Substitutions in an antibody Fv against a DUF2249 domain-containing protein

Target, a DUF2249 domain-containing protein: MSNFAATVDVRIYEPKDKRTTILKTFENINIGETMELVNDHDPRPLYDHFNVRFPNKFEWNYLEQGPELWRIGITKK

Starting Fv, with the heavy and light chains each numbered sequentially: VH: QVQLVQSGAEVKKPGSSVKVSCKASGGTFSRYEFSWVRQAPGQGLEWMGGIYLFYDFTNYAQKFQGRVTITADESTSTAYMELSSLRSEDTAVYYCARTNPRWGYYSLLYWGRGTLVTVSS VL: DIQMTQSPSTLSASVGDRVTITCRASEGTGEYLAWYQQKPGKAPKLLIYKTVNLQSGVPSRFSGSRSGTEFTLTISSLQPDDFATYYCQQGKKSPTTFGGGTKVEIK

Predicted complex (target, then binder):
């Protein structure tokens, strides 16, 4: 069952709005909830950023791995 | 095909700063990512940091935190690396490089020719 | 930081030899390992990404493999163009880190 507390499709935002929207969405979901991130390429640099910003506070699960559509579930811990 | 053109060699005194440029040309994607890697004479490769314009953030290696500033100008497709408080051990060739984000982040596919920075009194 | 221990540091070989270079990671990297070739005065050149995938234009005599935290670059039959220094790089964890290099020299 795809129970996402929020979905953020970063393909439609300007760069500064991508980072802000992703971070605000993660901060606003509850512990145990999952946000969906949708992108057109592997968002691995964002995973690295999450490890700096939210160490040990999230799980990162690839739901779809391209080549055209990338979907990630980010669960708050 | 991505081409990376770096600014020319520089000679600096200890305590000063250097700013190296890296202009990208080619490619059809609006994904601008620049990594900076240095190599001291006769030594191995050392990643300094990267700027990820798609997400509007930078990451720095801890060793360089506080001395390095990486910036970019998207309108000119140019990245910059500034290293301050230079020491003789900062003498190195400084490379800019970019990934192909489809197949492996941090796998540096496109490289500039390097910029030699010599720090001597 | 993930330390990459590369061995040997120098290797003497003849044209036609099978050459094996290893990298050991201080912790798990998954598949996020690349190999580079560098000739004097030149920038590094990507050979292999994600452990096993040959970059376009790289000869098939190059291959990569993994066993746990140990990664291997193999050149099945060394050619004159292959005398160079080789580096591994892990991309699992920031900061990305390189092995110390292996210089492949003519015997």
């Amino acid at each position: 069952m795809s129970n996402f507390a929020a979905t953020v499709d970063v393909r439609i935002y300007e760069p500064k709005d991508k980072r802000t929207t992703i971070l605000k969405t993660f901060e606003n979901i509850n512990i145990g909830e999952t946000m969906e991130l949708v992108n057109d390429h592997d968002p691995r640099p964002l995973y690295d950023h999450f490890n700096v910003r939210f160490p040990n506070k999230f799980e990162w699960n690839y739901l779809e791995q391209g080549p055209e559509l990338w979907r990630i579930g980010i669960t708050k811990k | 095909q991505v081409q990376l053109v770096q600014s020319g060699a520089e000679v600096k005194k200890p305590g000063s700063s250097v700013k190296v440029s890296c202009k990208a040309s080619g490619g059809t994607f609006s994904r601008y990512e620049f990594s900076w890697v240095r190599q001291a004479p006769g030594q191995g490769l050392e990643w300094m940091g990267g700027i990820y314009l798609f997400y509007d953030f930078t990451n720095y290696a801890q060793k360089f935190q506080g001395r390095v500033t990486i910036t970019a100008d998207e309108s000119t497709s140019t990245a910059y690396m500034e290293l301050s408080s230079l020491r003789s051990e900062d003498t190195a060739v400084y490379y800019c490089a970019r990934t192909n984000p489809r197949w492996g982040y941090y796998s540096l596919l496109y490289w500039g020719r390097g910029t030699l920075v010599t720090v001597s009194s | 930081d993930i330390q990459m221990t590369q061995s040997p540091s120098t290797l003497s070989a003849s044209v036609g030899d099978r050459v094996t270079i290893t990298c050991r990671a201080s912790e798990g990297t998954g598949e996020y390992l690349a190999w580079y070739q560098q000739k004097p005065g030149k920038a590094p050149k990507l050979l292999i990404y994600k452990t096993v995938n040959l970059q376009s234009g790289v000869p098939s005599r190059f291959s990569g493999s993994r066993s746990g935290t140990e990664f291997t670059l193999t050149i099945s039959s060394l050619q004159p163009d292959d005398f160079a220094t080789y580096y591994c790089q892990q991309g699992k964890k920031s900061p990305t880190t390189f092995g110390g290099g292996t210089k492949v020299e003519i015997k």

All structures and binding effects described here were computed, and none was measured.

Round 1 tried light Y32L, which was predicted to be harmless but brought no gain. The tyrosine, in CDR-L1, only grazed the target's R44, and the leucine did the same. Elsewhere, heavy D56 lost its packing against the target's K16. With so little contact at light position 32, the aromatic ring seemed dispensable at this stage. The starting design was kept.

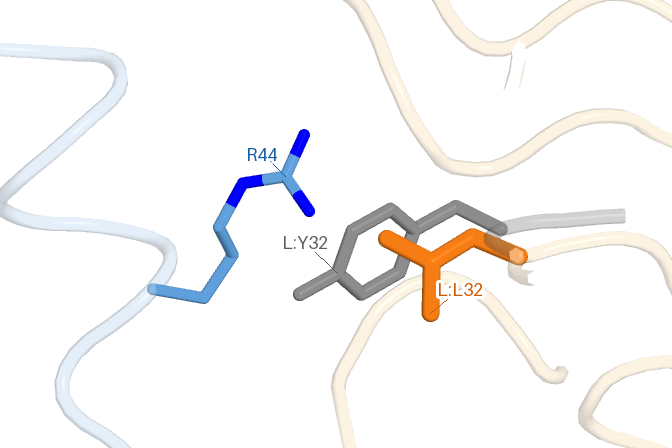
Light Y32L beside the target's R44, with the old side chain in gray, the new one in orange and target residues in blue. The close-ups each come from a single predicted structure, whose polar contacts are dashed; the description keeps to bonds found in a majority of the models.

Round 2 combined heavy Y106W + light Y32R, and the pair was predicted to bind worse. Heavy Y106, in CDR-H3, had packed against the target's D48 and hydrogen-bonded to it. The variant could not be placed reliably on the target, so its contacts are unknown. Tryptophan lacks the tyrosine hydroxyl, and an arginine at light position 32 would bring positive charge near the target's R44. Either could have been responsible, and both were dropped.

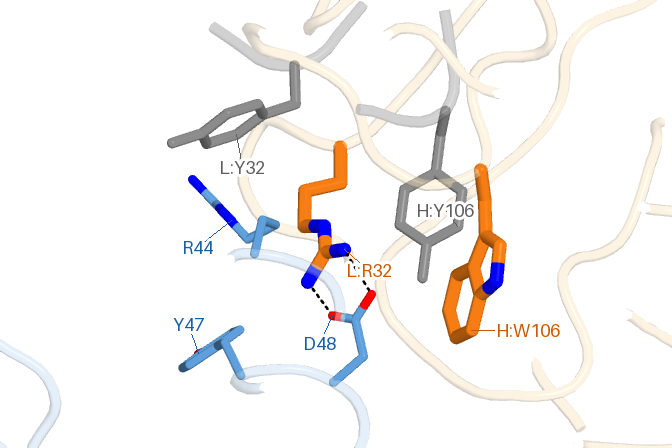
Light Y32R + heavy Y106W with the target's R44, Y47 and D48.

With heavy P101G in round 3, computed binding went down. This CDR-H3 proline had rested against H41 in a target loop, and the glycine variant gave no dependable model of the complex. Proline restricts the backbone, whereas glycine frees it and offers no side chain for packing, so the substitution may have cost both a contact and some loop rigidity.

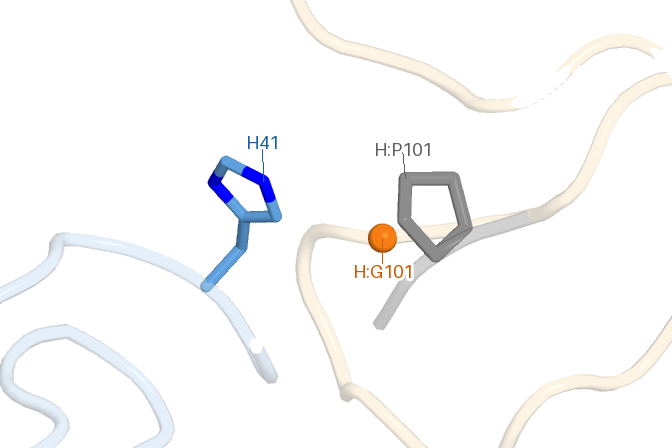
Heavy P101G next to the target's H41.

Round 4 tested heavy D56L and left predicted binding about the same. In CDR-H2, the aspartate had packed against the target's P15 and K16 and engaged its R19 through both a salt bridge and a backbone hydrogen bond. Leucine cannot form a salt bridge, so a penalty would have been reasonable. The old contacts do not explain its absence, and the variant's placement was too uncertain to reveal any compensation. The aspartate stayed.

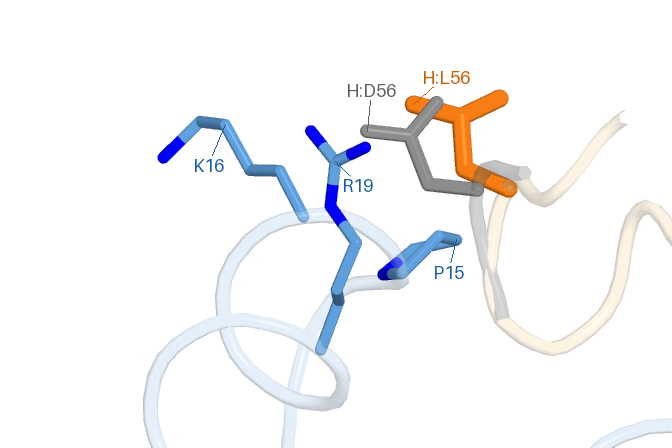
Heavy D56L with the target's P15, K16 and R19.

Heavy Y105Q, in round 5, also made little difference to computed binding. The CDR-H3 tyrosine had lain against R44 and P45 in a target helix. Glutamine is slimmer and more flexible and might have retained some of that contact, but there was no trustworthy structure in which to check. It was not adopted.

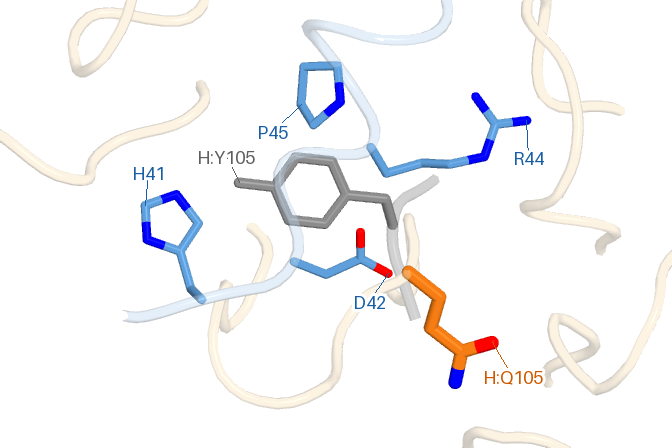
Heavy Y105Q near the target's H41, D42, R44 and P45.

In round 6, heavy F54L was predicted to be harmful. The CDR-H2 phenylalanine had packed against the target's K18, N39 and H41, reaching a helix, a strand and a loop at once. How the leucine variant would sit remained unresolved. Leucine is still hydrophobic but is smaller and not flat, which suggests that hydrophobicity alone was insufficient here.

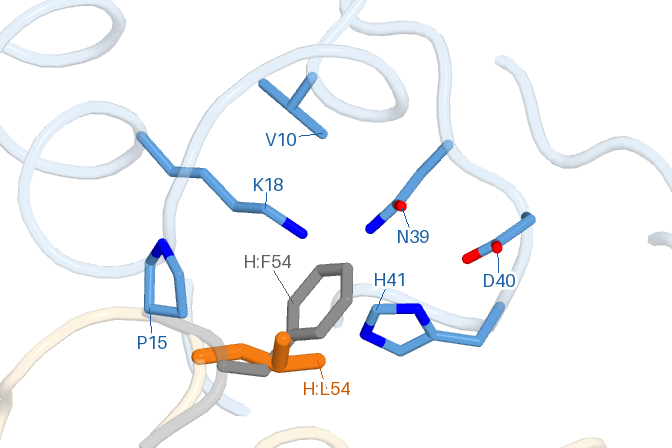
Heavy F54L among the target's V10, P15, K18, N39, D40 and H41.

Round 7 made heavy F54S, and this variant too was predicted to bind worse. Again no reliable arrangement of the complex emerged. A short, polar serine could hardly span the target's K18, N39 and H41 as the ring had done, so lost packing is a plausible cause. Phenylalanine remained in place.

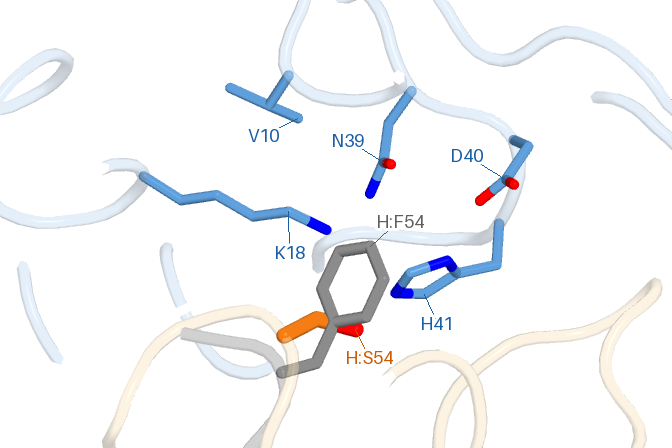
Heavy F54S with the target's V10, K18, N39, D40 and H41.

Heavy F54W followed in round 8 and was predicted to be harmless. Tryptophan preserved the packing against the target's K18 and H41, while the contact with its N39 became a hydrogen bond. Taken with leucine and serine, this pointed to a preference for a broad aromatic face, which can lie along a lysine's carbon chain or against a histidine ring. The hydrogen bond brought no net advantage, and the starting design remained the best design so far.

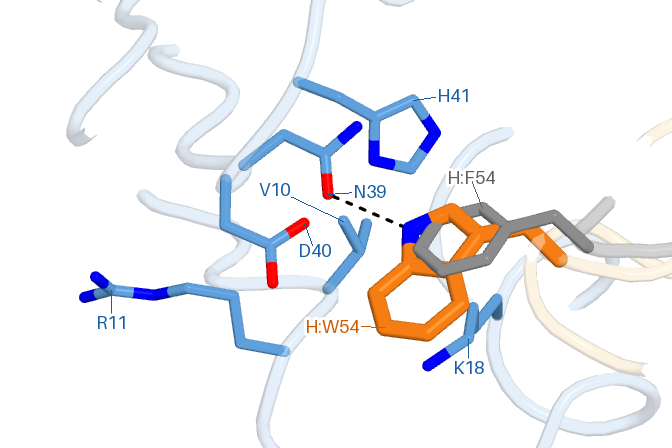
Heavy F54W surrounded by the target's V10, R11, K18, N39, D40 and H41.

Round 9 introduced light G91Y, with essentially no change in computed binding. The CDR-L3 glycine had hydrogen-bonded to the target's R44 through its backbone, and tyrosine kept that bond without adding a contact of its own. Heavy Y106 gained packing against the target's R44, while heavy D56 lost its packing against P15 and K16. A backbone contact can survive a large change of side chain, as it did here. The substitution was set aside.

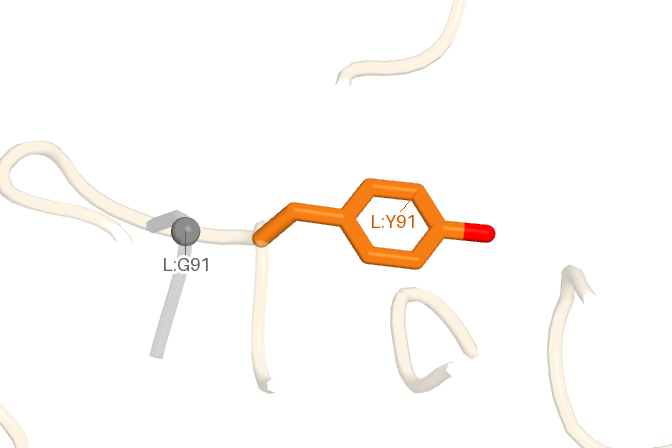
Light G91Y, with no target residue close enough to be drawn.

The substitution in round 10 was heavy Y52W, and the modelled interface deteriorated. This CDR-H2 tyrosine had packed against the target's P45, a favorable pairing of an aromatic face with a proline ring. Tryptophan offers similar chemistry, so its greater bulk or different shape may have been the difficulty, although the complex was too uncertain to show a clash.

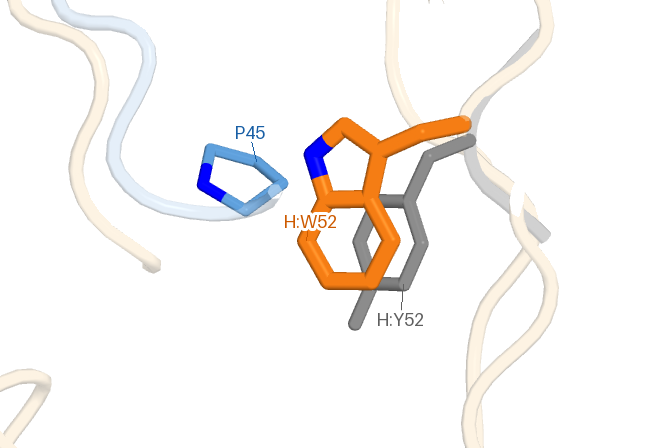
Heavy Y52W beside the target's P45.

Round 11 tried heavy Y105W, and computed binding fell. No credible placement was found to show what became of the tyrosine's contacts with the target's R44 and P45. Since glutamine had been tolerated at this position, a limit on size fits the results better than a need for an aromatic ring. The tyrosine was retained.

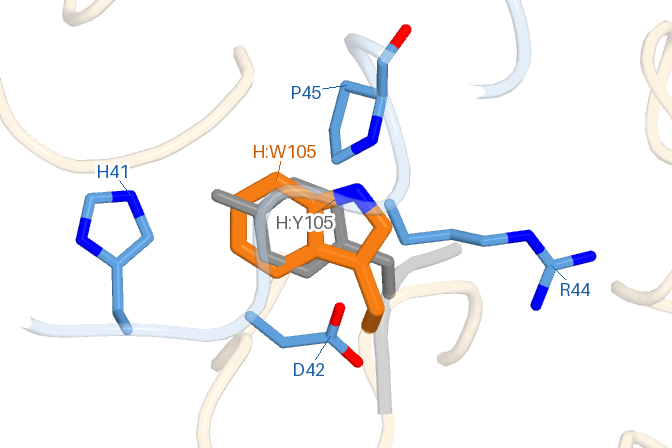
Heavy Y105W with the target's H41, D42, R44 and P45.

For heavy D56Y in round 12, predicted binding was roughly unchanged. Like leucine, tyrosine removed the charge that had paired with the target's R19, and it likewise left the structure of the complex in doubt. Two uncharged replacements without a clear penalty suggested that this salt bridge was not essential, though neither gave a reason to replace the aspartate.

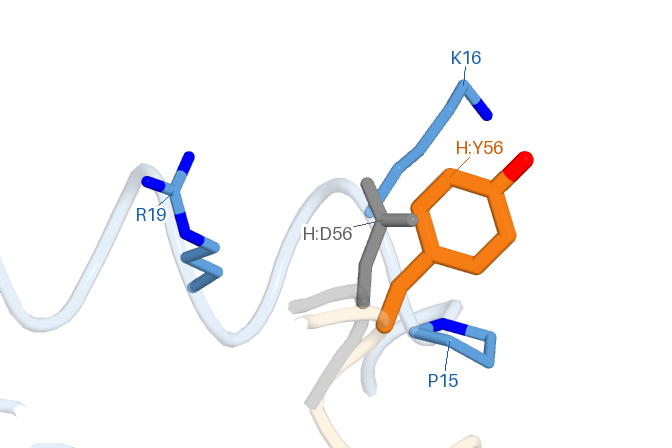
Heavy D56Y near the target's P15, K16 and R19.

Round 13 tested light K92F, and the modelled interface improved. The CDR-L3 lysine had engaged the target's R44 only through a backbone hydrogen bond. Phenylalanine kept that bond and also packed against the arginine. Replacing a positive side chain near R44 with a ring that could lie against it probably suited this site.

Other contacts appeared too: heavy F57 packed against the target's R19, light Y32 hydrogen-bonded to the target's D42, and the backbone of light S94 hydrogen-bonded to the target's D48. The benefit may therefore have been spread across the interface. This variant became the best design so far.

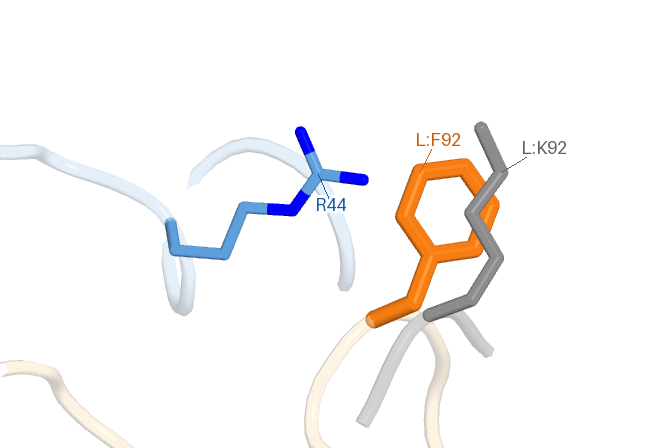
Light K92F next to the target's R44.

Light S94A, added to that design in round 14, was predicted to be helpful. Serine and alanine at this CDR-L3 position both packed against the target's D48 and hydrogen-bonded to it through the backbone, so the contacts do not explain the gain. One possibility is that the serine hydroxyl was partly shielded from water without gaining a partner, a cost alanine would avoid. The substitution was carried forward alongside light K92F.

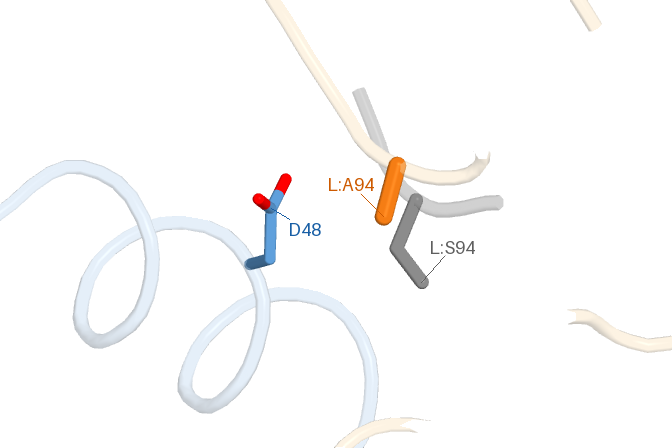
Light S94A beside the target's D48.

Round 15 paired heavy Y52D + heavy F54Y, and computed binding went down relative to the best design so far. Aspartate at heavy position 52 still touched the target's P45. At heavy position 54, where phenylalanine by then packed against the target's V10, K18 and H41, tyrosine kept all three contacts and added packing and a hydrogen bond with N39. Heavy Y106, however, lost its packing against the target's D48.

A small, charged group seems a poorer partner for proline than an aromatic ring, but neither substitution was tested alone, so the loss cannot be assigned. Both were discarded despite the new hydrogen bond.

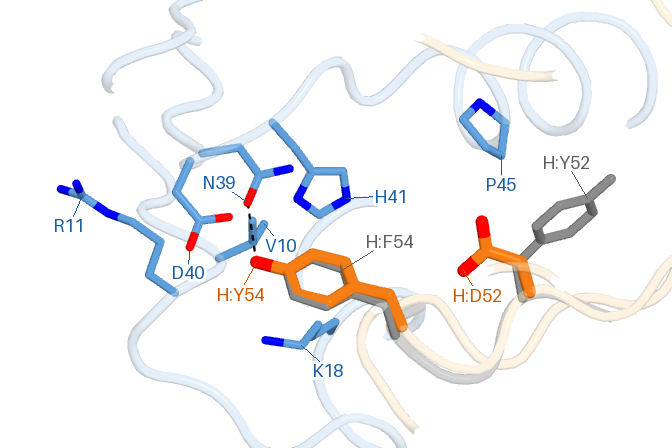
Heavy F54Y + heavy Y52D with the target's V10, R11, K18, N39, D40, H41 and P45.

In round 16, heavy N59L + light K93R was predicted to bind far better than the best design so far. The CDR-H2 asparagine had hydrogen-bonded to the target's H49 and to the backbone of its P45. Leucine gave up both bonds and instead packed against P45, D48 and H49 along the target helix. In CDR-L3, the lysine had only brushed the target's Y47 and D48, and arginine was similarly peripheral, also grazing N51. Heavy W103 gained a backbone-to-backbone hydrogen bond with the target's D42.

Hydrogen bonds at an interface partly just replace bonds to water, so a well-fitting nonpolar side chain can be worth more. That makes the leucine an attractive explanation, but the two substitutions were never separated, and both were carried forward.

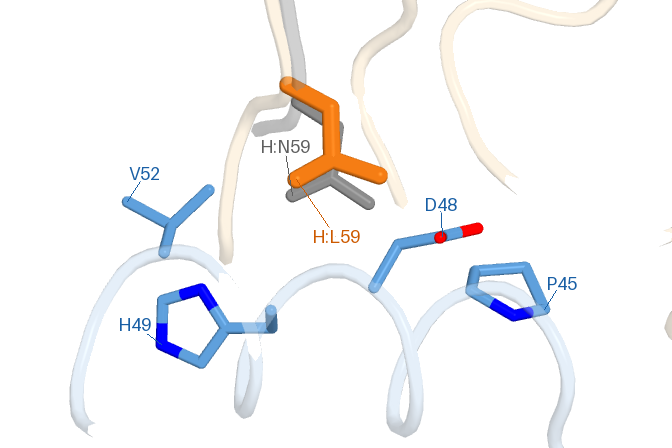
Heavy N59L with the target's P45, D48, H49 and V52.

The best design overall carried heavy N59L + light K92F + light K93R + light S94A. It was predicted to bind far better than the starting design, and its interface was modelled with confidence.

Final design: VH: QVQLVQSGAEVKKPGSSVKVSCKASGGTFSRYEFSWVRQAPGQGLEWMGGIYLFYDFTLYAQKFQGRVTITADESTSTAYMELSSLRSEDTAVYYCARTNPRWGYYSLLYWGRGTLVTVSS VL: DIQMTQSPSTLSASVGDRVTITCRASEGTGEYLAWYQQKPGKAPKLLIYKTVNLQSGVPSRFSGSRSGTEFTLTISSLQPDDFATYYCQQGFRAPTTFGGGTKVEIK

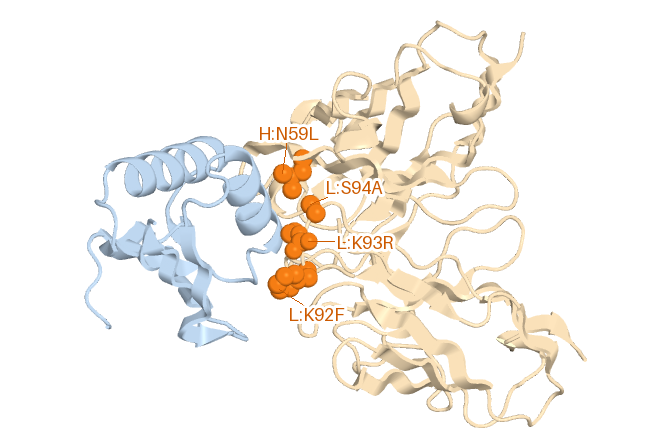
The whole final complex, with the target in pale blue, the binder in pale orange and the side chains that differ from the start as orange spheres.

For this target, the predictions favor aromatic and nonpolar packing around the helix running from R44 to H49. Heavy Y52, F57, L59 and Y106 covered the target's P45, while light F92 and Y32 and heavy Y105 and Y106 surrounded its R44. They also favor phenylalanine, or equally tryptophan, at heavy position 54 against the target's K18 and H41, proline at heavy position 101, and alanine over serine at light position 94.

Polar contacts framed this packing in the favored model. Heavy Y55 hydrogen-bonded to the target's N39 and H41, light Y32 to its D42 and Y62, and heavy Y106 to its D48, while the backbones of light F92, light A94 and heavy W103 engaged the target's R44, D48 and D42, respectively. Heavy R31 and D56 formed salt bridges with the target's D40 and R19, although the first was never varied and the second appeared replaceable.

The predictions argue against leucine or serine at heavy position 54, glycine at heavy position 101, and tryptophan at heavy positions 52 and 105. They also disfavor heavy Y106W + light Y32R and heavy Y52D + heavy F54Y, though only as pairs. Overall, they favor side chains that add close packing around the target's R44, P45 and D48 while leaving the backbone hydrogen bonds intact.